# A nanobody against a Pseudomonas YafQ family toxin

The target was a type II toxin-antitoxin system YafQ family toxin from Pseudomonas.

Target sequence: MAKKPPKQAQNESPDPKRAALPRRVDYTAEFGKSWERHNRAGRSDMKAMREVMTMIWMGQPLPPSYRDHELRGEWEGTRECHVGGDFLLIYQATEREVVFVDLGTHSELFR

Starting nanobody, numbered sequentially along the chain: EVQLVESGGGVVQPGGSLRLSCVASRISLSDSIIAWYRQTPGNQRDWLATILPDGRTNYADSVKGRFTVSRDNAKNTVYLQMNSLRPEDTALYYCRDLIRNYWGQGTLVTVSS

Backbone model:
Amino acid sequence: MAKKPPKQAQNESPDPKRAALPRRVDYTAEFGKSWERHNRAGRSDMKAMREVMTMIWMGQPLPPSYRDHELRGEWEGTRECHVGGDFLLIYQATEREVVFVDLGTHSELFR
Amino acid sequence: EVQLVESGGGVVQPGGSLRLSCVASRISLSDSIIAWYRQTPGNQRDWLATILPDGRTNYADSVKGRFTVSRDNAKNTVYLQMNSLRPEDTALYYCRDLIRNYWGQGTLVTVSS
């Protein structure tokens, strides 16, 4: 059920309130497996995860409560945000593409 | 299918140098986050270095100052330059596309007197 991302036309508008064009979205095989595992287990807030993913995809700033930040060391270049408790989303975002890399608890992602 | 292939491993004396290569097919390494790892028998793979699409690099403390990662976009190749090699650097060395979790088959480095 993959959605084809829109082809982006690069023509910067002077309107400062105009939302950025939607970027292409992709997700890894690992993300899919982790999604299925957490969705099946029923203990993780998958609705909140979808909401965060939507904000990221649309280029909306995340509220401070998500503690969105760039990872360090091995994972530098990717970002982590906290969807709630020990439930994390790992993603890479550029001007042209968002890749959802993985989701899960800290121990699942960084063991 | 995507393939990463490491090469450049071999036998070298302590204090010597080697340059490893990681060549990719079916993906552009200039758009990828590429990391190097090494593994000794019976142990987990250890992260060594990462190079980002924008050229930033990061290193594990154990190799900082001795190893340098770089990229040649024209050849779709990432390199690991290893200097001041020691016997404990003996390992199987892997490159990895960090985001999509593609691994090469590894190239063996042996540092021996």

Nothing was measured at the bench, so every structure and outcome here is a computed prediction.

## CDR2 and CDR3 around the acidic loop

The first variant changed the nanobody's Arg56 to Tyr in CDR2 and Leu98 to Phe in CDR3. Computed binding went down from the starting baseline. Arg56 had formed salt bridges with Glu70 and Glu76 in an acidic target loop, while Leu98 lay against that loop's Glu74 and Trp75. The variant could not be placed reliably, so the lost charge is only a plausible cause.

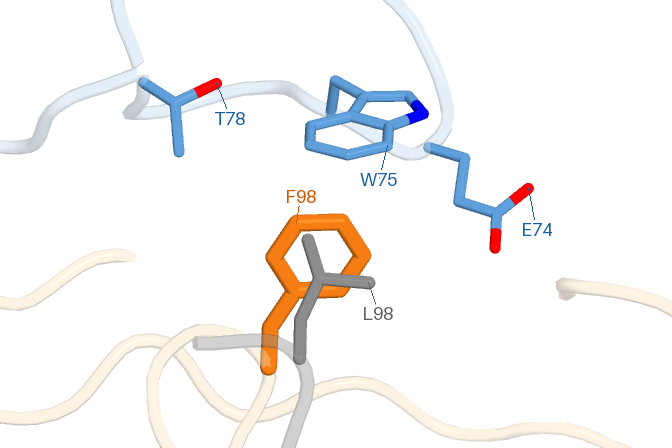
Leu98 to Phe beside target Glu74, Trp75 and Thr78, with the old side chain gray, the new one orange and the target blue. The close-ups each come from a single predicted structure, whose polar contacts are dashed; the description keeps to bonds found in a majority of the models.

Next came Ile33 to Leu, Arg56 to Trp, Arg96 to Val and Ile99 to Gly. The modelled interaction got weaker, with no dependable pose. Ile33 in CDR1 had touched target Gly77, the binder's Arg96 had paired with target Glu74, and Ile99 had covered the target's strand residues Gln92, Val99 and Val101. Both charge pairing and hydrophobic packing probably suffered.

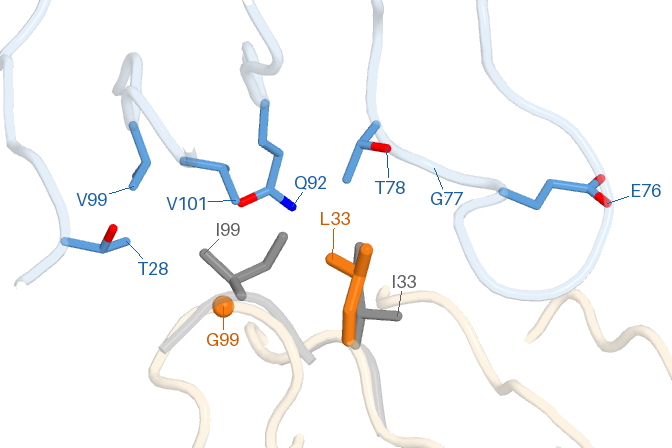
Ile99 to Gly and Ile33 to Leu, overlaid near target Gly77, Gln92, Val99 and Val101.

Thr50 to Phe, Asn58 to Arg, Ile99 to Asn and Asn101 to Arg were together expected to hurt. In CDR2, Thr50 had hydrogen-bonded to the backbone of target Glu74, and Asn58 to target Glu76 and the Gly73 backbone. Bulky replacements may not fit so near the loop, though the variant's placement was too uncertain to tell.

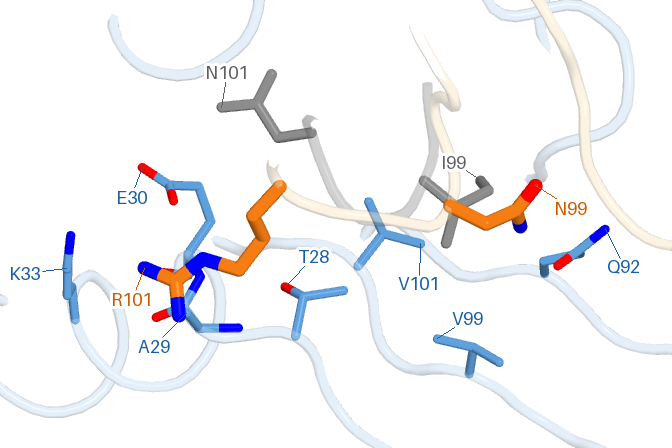
Ile99 to Asn and Asn101 to Arg, overlaid near target Glu30, Gln92 and Val99.

With Asn58 to His and Asn101 to Tyr, predicted binding was weaker and no clear pose emerged. Asn101 had only grazed target Glu30, making the hydrogen bonds of Asn58 the likelier loss.

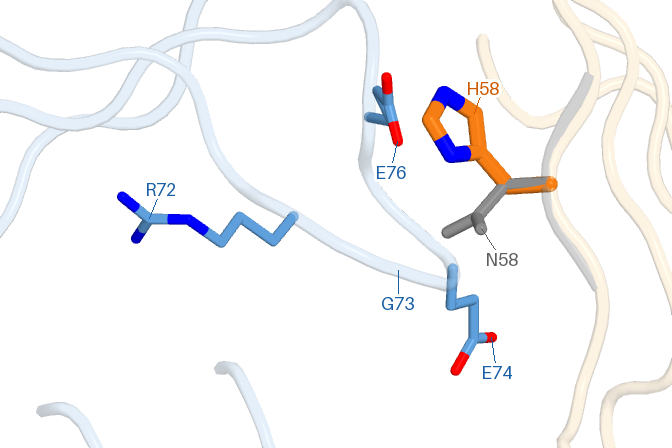
Asn58 to His, overlaid near target Gly73 and Glu76.

Combining Ile33 to Thr, Thr50 to Gly, Arg56 to Pro and Leu98 to Phe was predicted to weaken binding. The new contacts were unresolved, but CDR2 had given up a hydroxyl and a positive charge facing the acidic loop, and glycine and proline can also disturb a backbone.

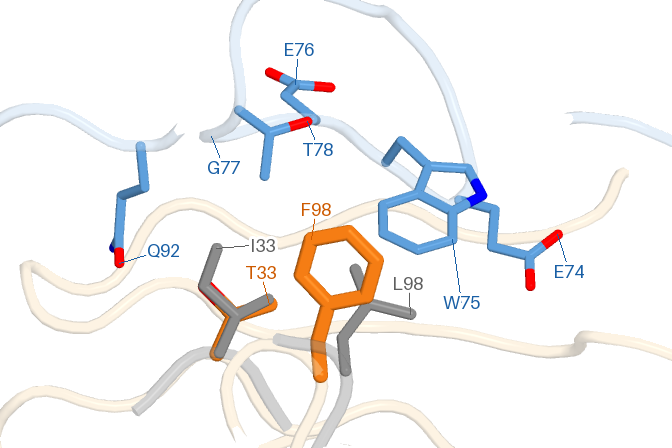
Leu98 to Phe and Ile33 to Thr, overlaid near target Glu74, Trp75 and Gly77.

## The CDRs across the strands and neighbouring loops

Ser30 to Ile and Ile33 to Thr, both in CDR1, made the modelled interaction stronger and gave a new baseline. Thr33 hydrogen-bonded to target Gln92, and position 30, previously without a steady partner, brushed target Arg96. The binder's Asp31 gained a salt bridge to target Arg24 and contact with target Arg96, and its Pro53 met target Thr94, although Arg56 let go of target Glu76. This broader contact may explain the gain, which cannot be assigned to either mutation alone.

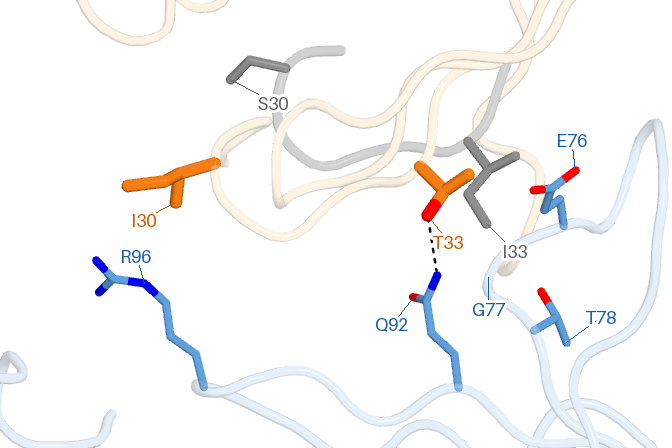
Ile33 to Thr and Ser30 to Ile beside target Gly77, Gln92 and Arg96.

On that baseline, Asp31 to His with Ile99 to Ser sent computed binding sharply down. Asp31 had bridged target Arg24 and Arg96, which histidine would not be expected to do, and serine offers little to the target valines beneath Ile99. No trustworthy pose remained to check either idea.

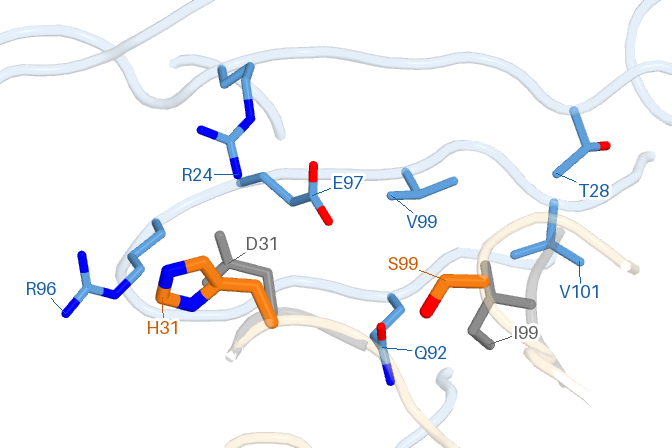
Ile99 to Ser and Asp31 to His, overlaid near target Arg24, Arg96, Val99 and Val101.

Another variant carried Ile30 to Thr, Asp31 to Ser, Leu98 to Tyr and Arg100 to Asn. Predicted binding was much weaker, and the complex was poorly defined. Besides the charge of Asp31, it removed that of Arg100, which had paired with target Asp26 and Glu97. Either loss could have contributed.

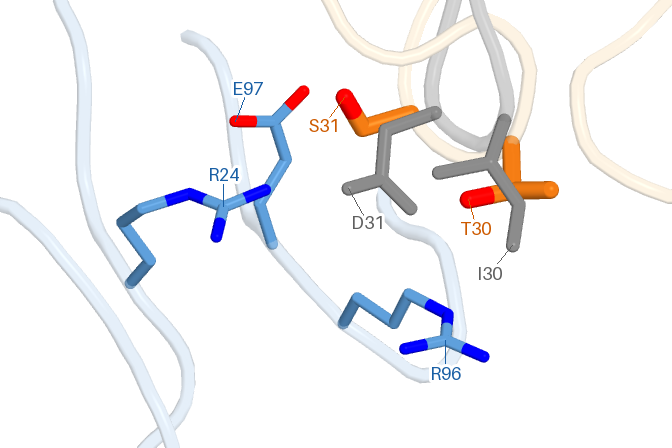
Asp31 to Ser and Ile30 to Thr, overlaid near target Arg24, Arg96 and Glu97.

Pro53 to Asp, alone in CDR2, was expected to hurt badly. Proline had rested on target Thr94, whereas the aspartate variant found no convincing position. The ring may have shaped CDR2, or a carboxylate may be costly to bury there.

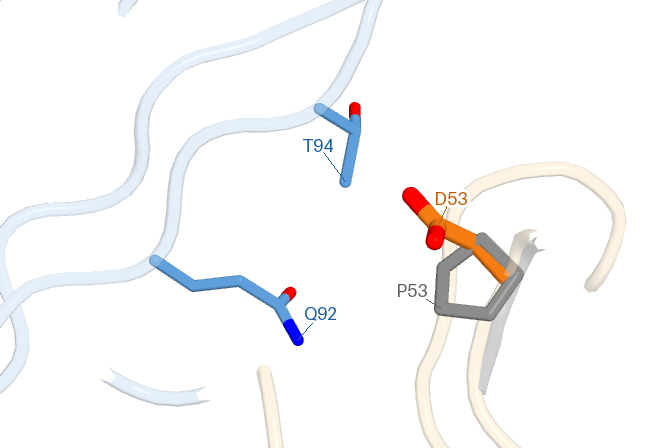
Pro53 to Asp, overlaid near target Gln92 and Thr94.

After Arg56 to Tyr, Leu98 to Tyr, Ile99 to Val and Arg100 to Lys, the modelled interaction got far weaker. The last two are conservative, but tyrosine could not keep the salt bridge from Arg56 to target Glu70. Without a reliable pose, the contributions stayed uncertain.

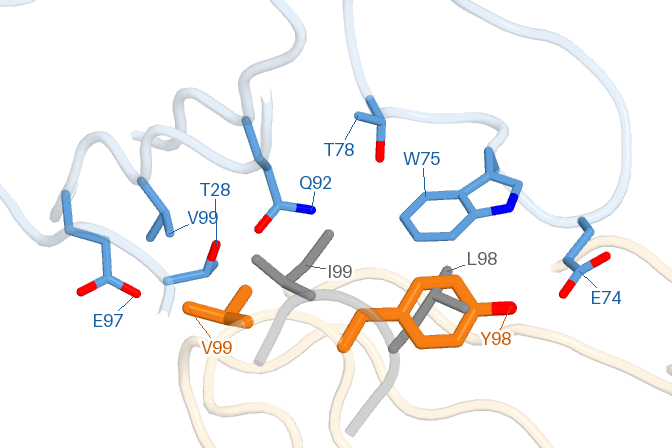
Ile99 to Val and Leu98 to Tyr, overlaid near target Glu74, Trp75, Gln92 and Val99.

Asp31 to Glu, Arg56 to Ser, Arg96 to Ala and Ile99 to Thr were predicted to weaken binding greatly, leaving the docking unclear. The arginines paired with target Glu70 and Glu74 were both gone, which again suggested that the acidic loop needs positive partners.

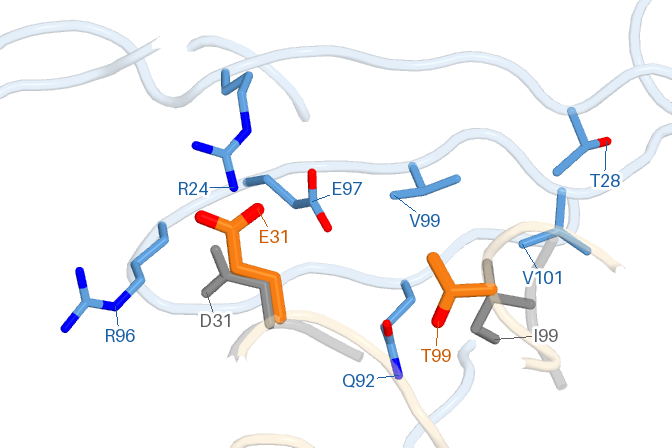
Ile99 to Thr and Asp31 to Glu, overlaid near target Arg24, Arg96 and Val99.

With Asp31 to Thr, Thr50 to Ser, Arg96 to Lys and Arg100 to Gln, computed binding went down. Thr31 and Lys96 held no lasting contacts, Ser50 only skimmed target Glu74, and Gln100 traded salt bridges for glancing contact with target Asp26, Thr28 and Val99. Lysine kept the charge yet missed target Glu74, so arginine's reach may matter.

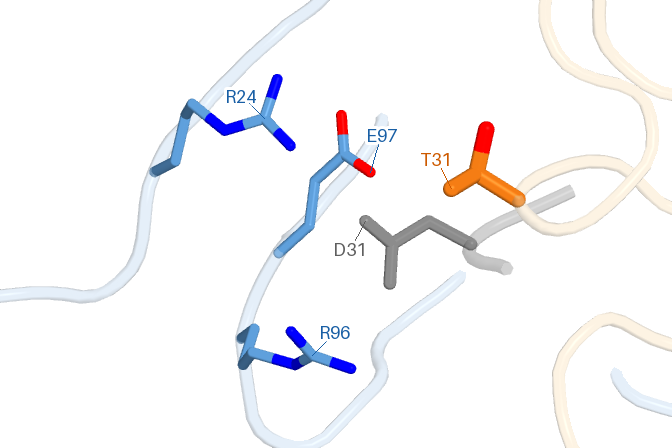
Asp31 to Thr beside target Arg24, Arg96 and Glu97.

## The CDR2 face

Leu52 to His left predicted binding about the same and was not kept. Leucine had lain against target Glu76 and Gly77. Histidine hydrogen-bonded to the Glu76 backbone, but Thr50 lost its bond to the target's Glu74 backbone, perhaps an even trade.

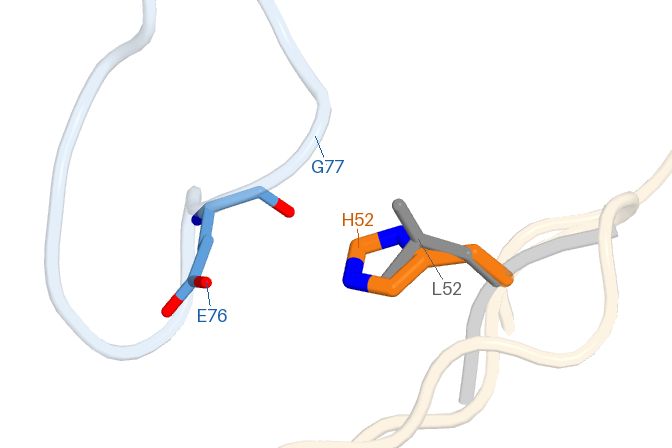
Leu52 to His beside target Glu76 and Gly77.

Arg56 to Tyr, now on its own, made the modelled interaction much weaker, with no settled pose. A neutral ring cannot replace the salt bridge to target Glu70, so this was the most direct evidence that the position needs its charge.

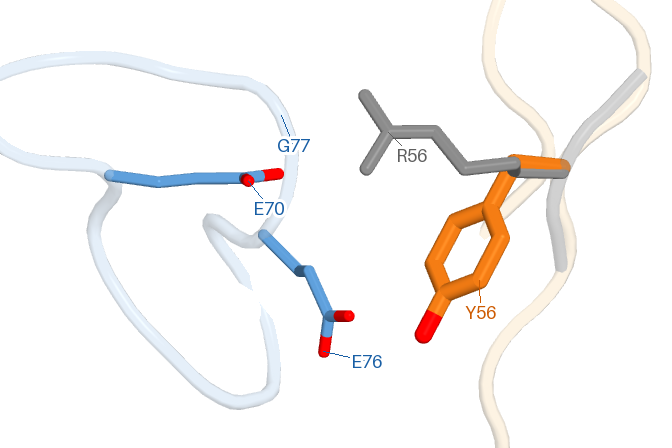
Arg56 to Tyr, overlaid near target Glu70, Glu76 and Gly77.

Leu52 to Ser was predicted to strengthen binding and joined the baseline. Serine made only faint contact with target Glu76 and Gly77, but Asp31 gained hydrogen bonds to target Thr94 and, through its own backbone, Gln92. Asp31 also lost its salt bridge to target Arg24, and Asn58 its bond to target Gly73. Since histidine had changed little, a small side chain may have been what let CDR1 settle onto the strand.

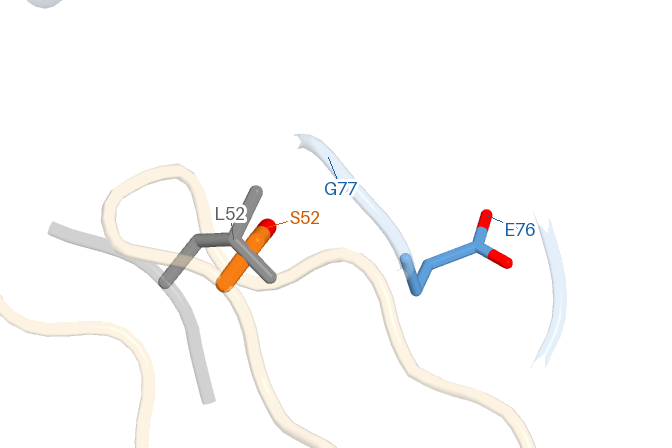
Leu52 to Ser beside target Glu76 and Gly77.

Changing Thr50 to Asp drove computed binding far down. Threonine had sat against target Glu74 and Glu76 while bonding to the Glu74 backbone. The variant could not be docked with confidence, but a carboxylate between those glutamates would probably be repelled.

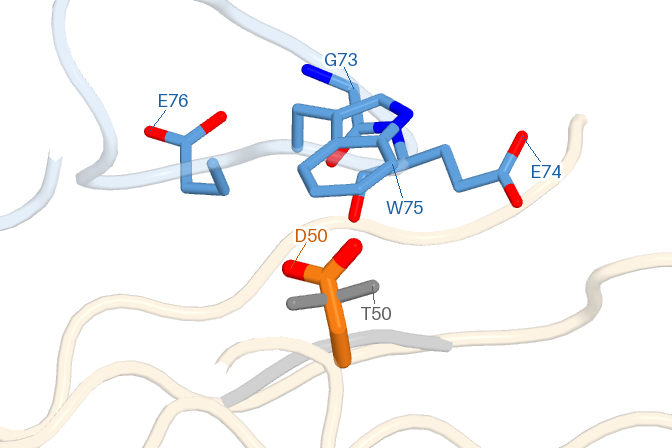
Thr50 to Asp, overlaid near target Gly73, Glu74, Trp75 and Glu76.

## CDR3 between the loop and the strands

Leu98 to Arg was expected to help and was carried forward. Arginine kept leucine's contact with target Trp75 and added a salt bridge to Glu74, so its long, charged side chain apparently suited both. Thr33 and Thr50 gained hydrogen bonds to the target backbone at Glu76 and Gly73, respectively, while Asp31 lost its bond to target Gln92.

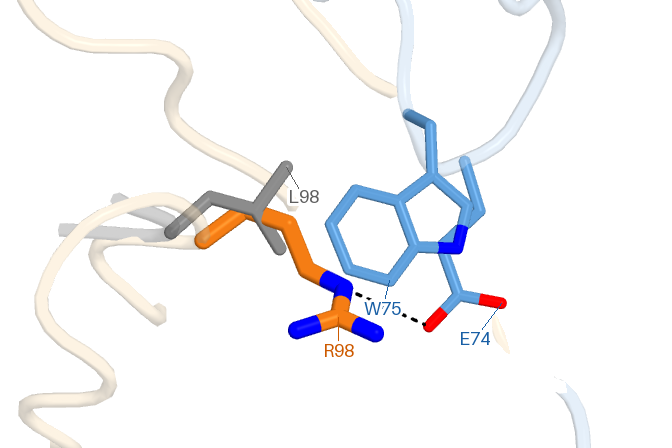
Leu98 to Arg beside target Glu74 and Trp75.

Thr33 to Ile, Asn58 to Ser, Ile99 to Val and Arg100 to Trp came together. Computed binding went up, and all were kept. The restored Ile33 exchanged hydrogen bonds for packing against target Glu76, Gly77, Thr78 and Gln92. Ser58 retained the bond to target Glu76 and recovered one to the Gly73 backbone.

The binder's Val99 still covered target Val99 and Val101 but no longer Gln92, which regained its bond to the binder's Asp31 backbone. Trp100 gave up arginine's salt bridges to lie across target Asp26, Tyr27, Thr28 and Val99, also removing a positive charge near target Arg24. Better packing may have outweighed the lost polar contacts, but no mutation was isolated.

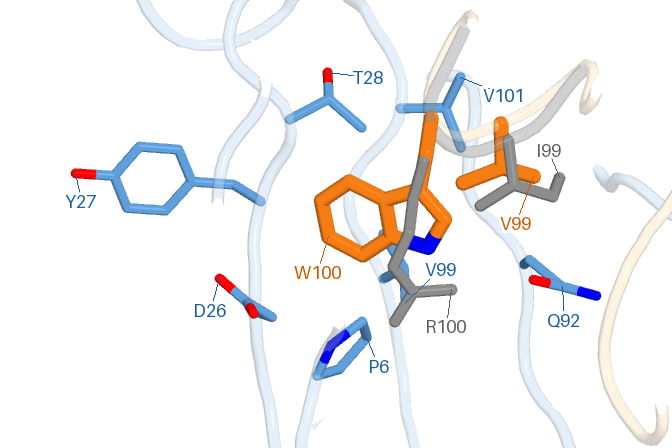
Arg100 to Trp and Ile99 to Val, overlaid near target Asp26, Tyr27, Thr28, Val99 and Val101.

## The whole interface

That variant was the best overall, with a confidently modelled interface and far stronger predicted binding than the start. Its net mutations were Ser30 to Ile, Leu52 to Ser, Asn58 to Ser, Leu98 to Arg, Ile99 to Val and Arg100 to Trp.

Final nanobody: EVQLVESGGGVVQPGGSLRLSCVASRISLIDSIIAWYRQTPGNQRDWLATISPDGRTSYADSVKGRFTVSRDNAKNTVYLQMNSLRPEDTALYYCRDRVWNYWGQGTLVTVSS

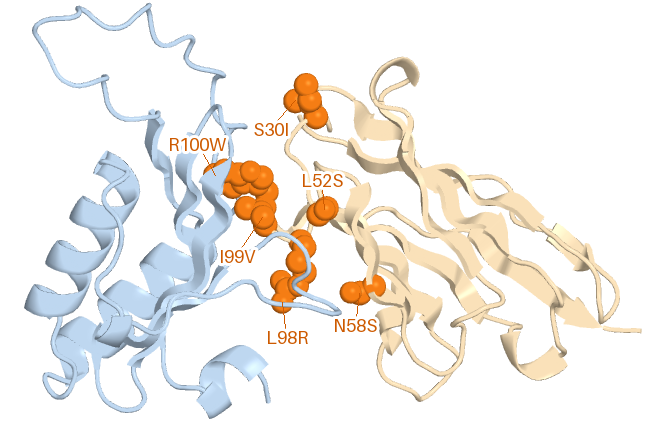
The final complex, with the target pale blue, the binder pale orange and side chains that differ from the start as orange spheres.

The predictions favor a binder that meets the acidic loop with arginines: at 96 and 98 for target Glu74, and at 56 for target Glu70 or Glu76. They also favor small, neutral polar residues at binder positions 50, 52 and 58. Framework Tyr37 and Trp47 contacted the same loop but were never varied.

Over the strands, the favored design placed hydrophobic side chains at binder positions 33, 99 and 100, with Asp31 facing target Arg96, though these preferences rest on combined mutations. The clearest things to avoid, by the predictions, are aspartate at 50 or 53 and replacing Arg56 with a neutral aromatic. Glycine or a polar residue at binder position 99 also looks risky, having appeared only in variants with weaker computed binding.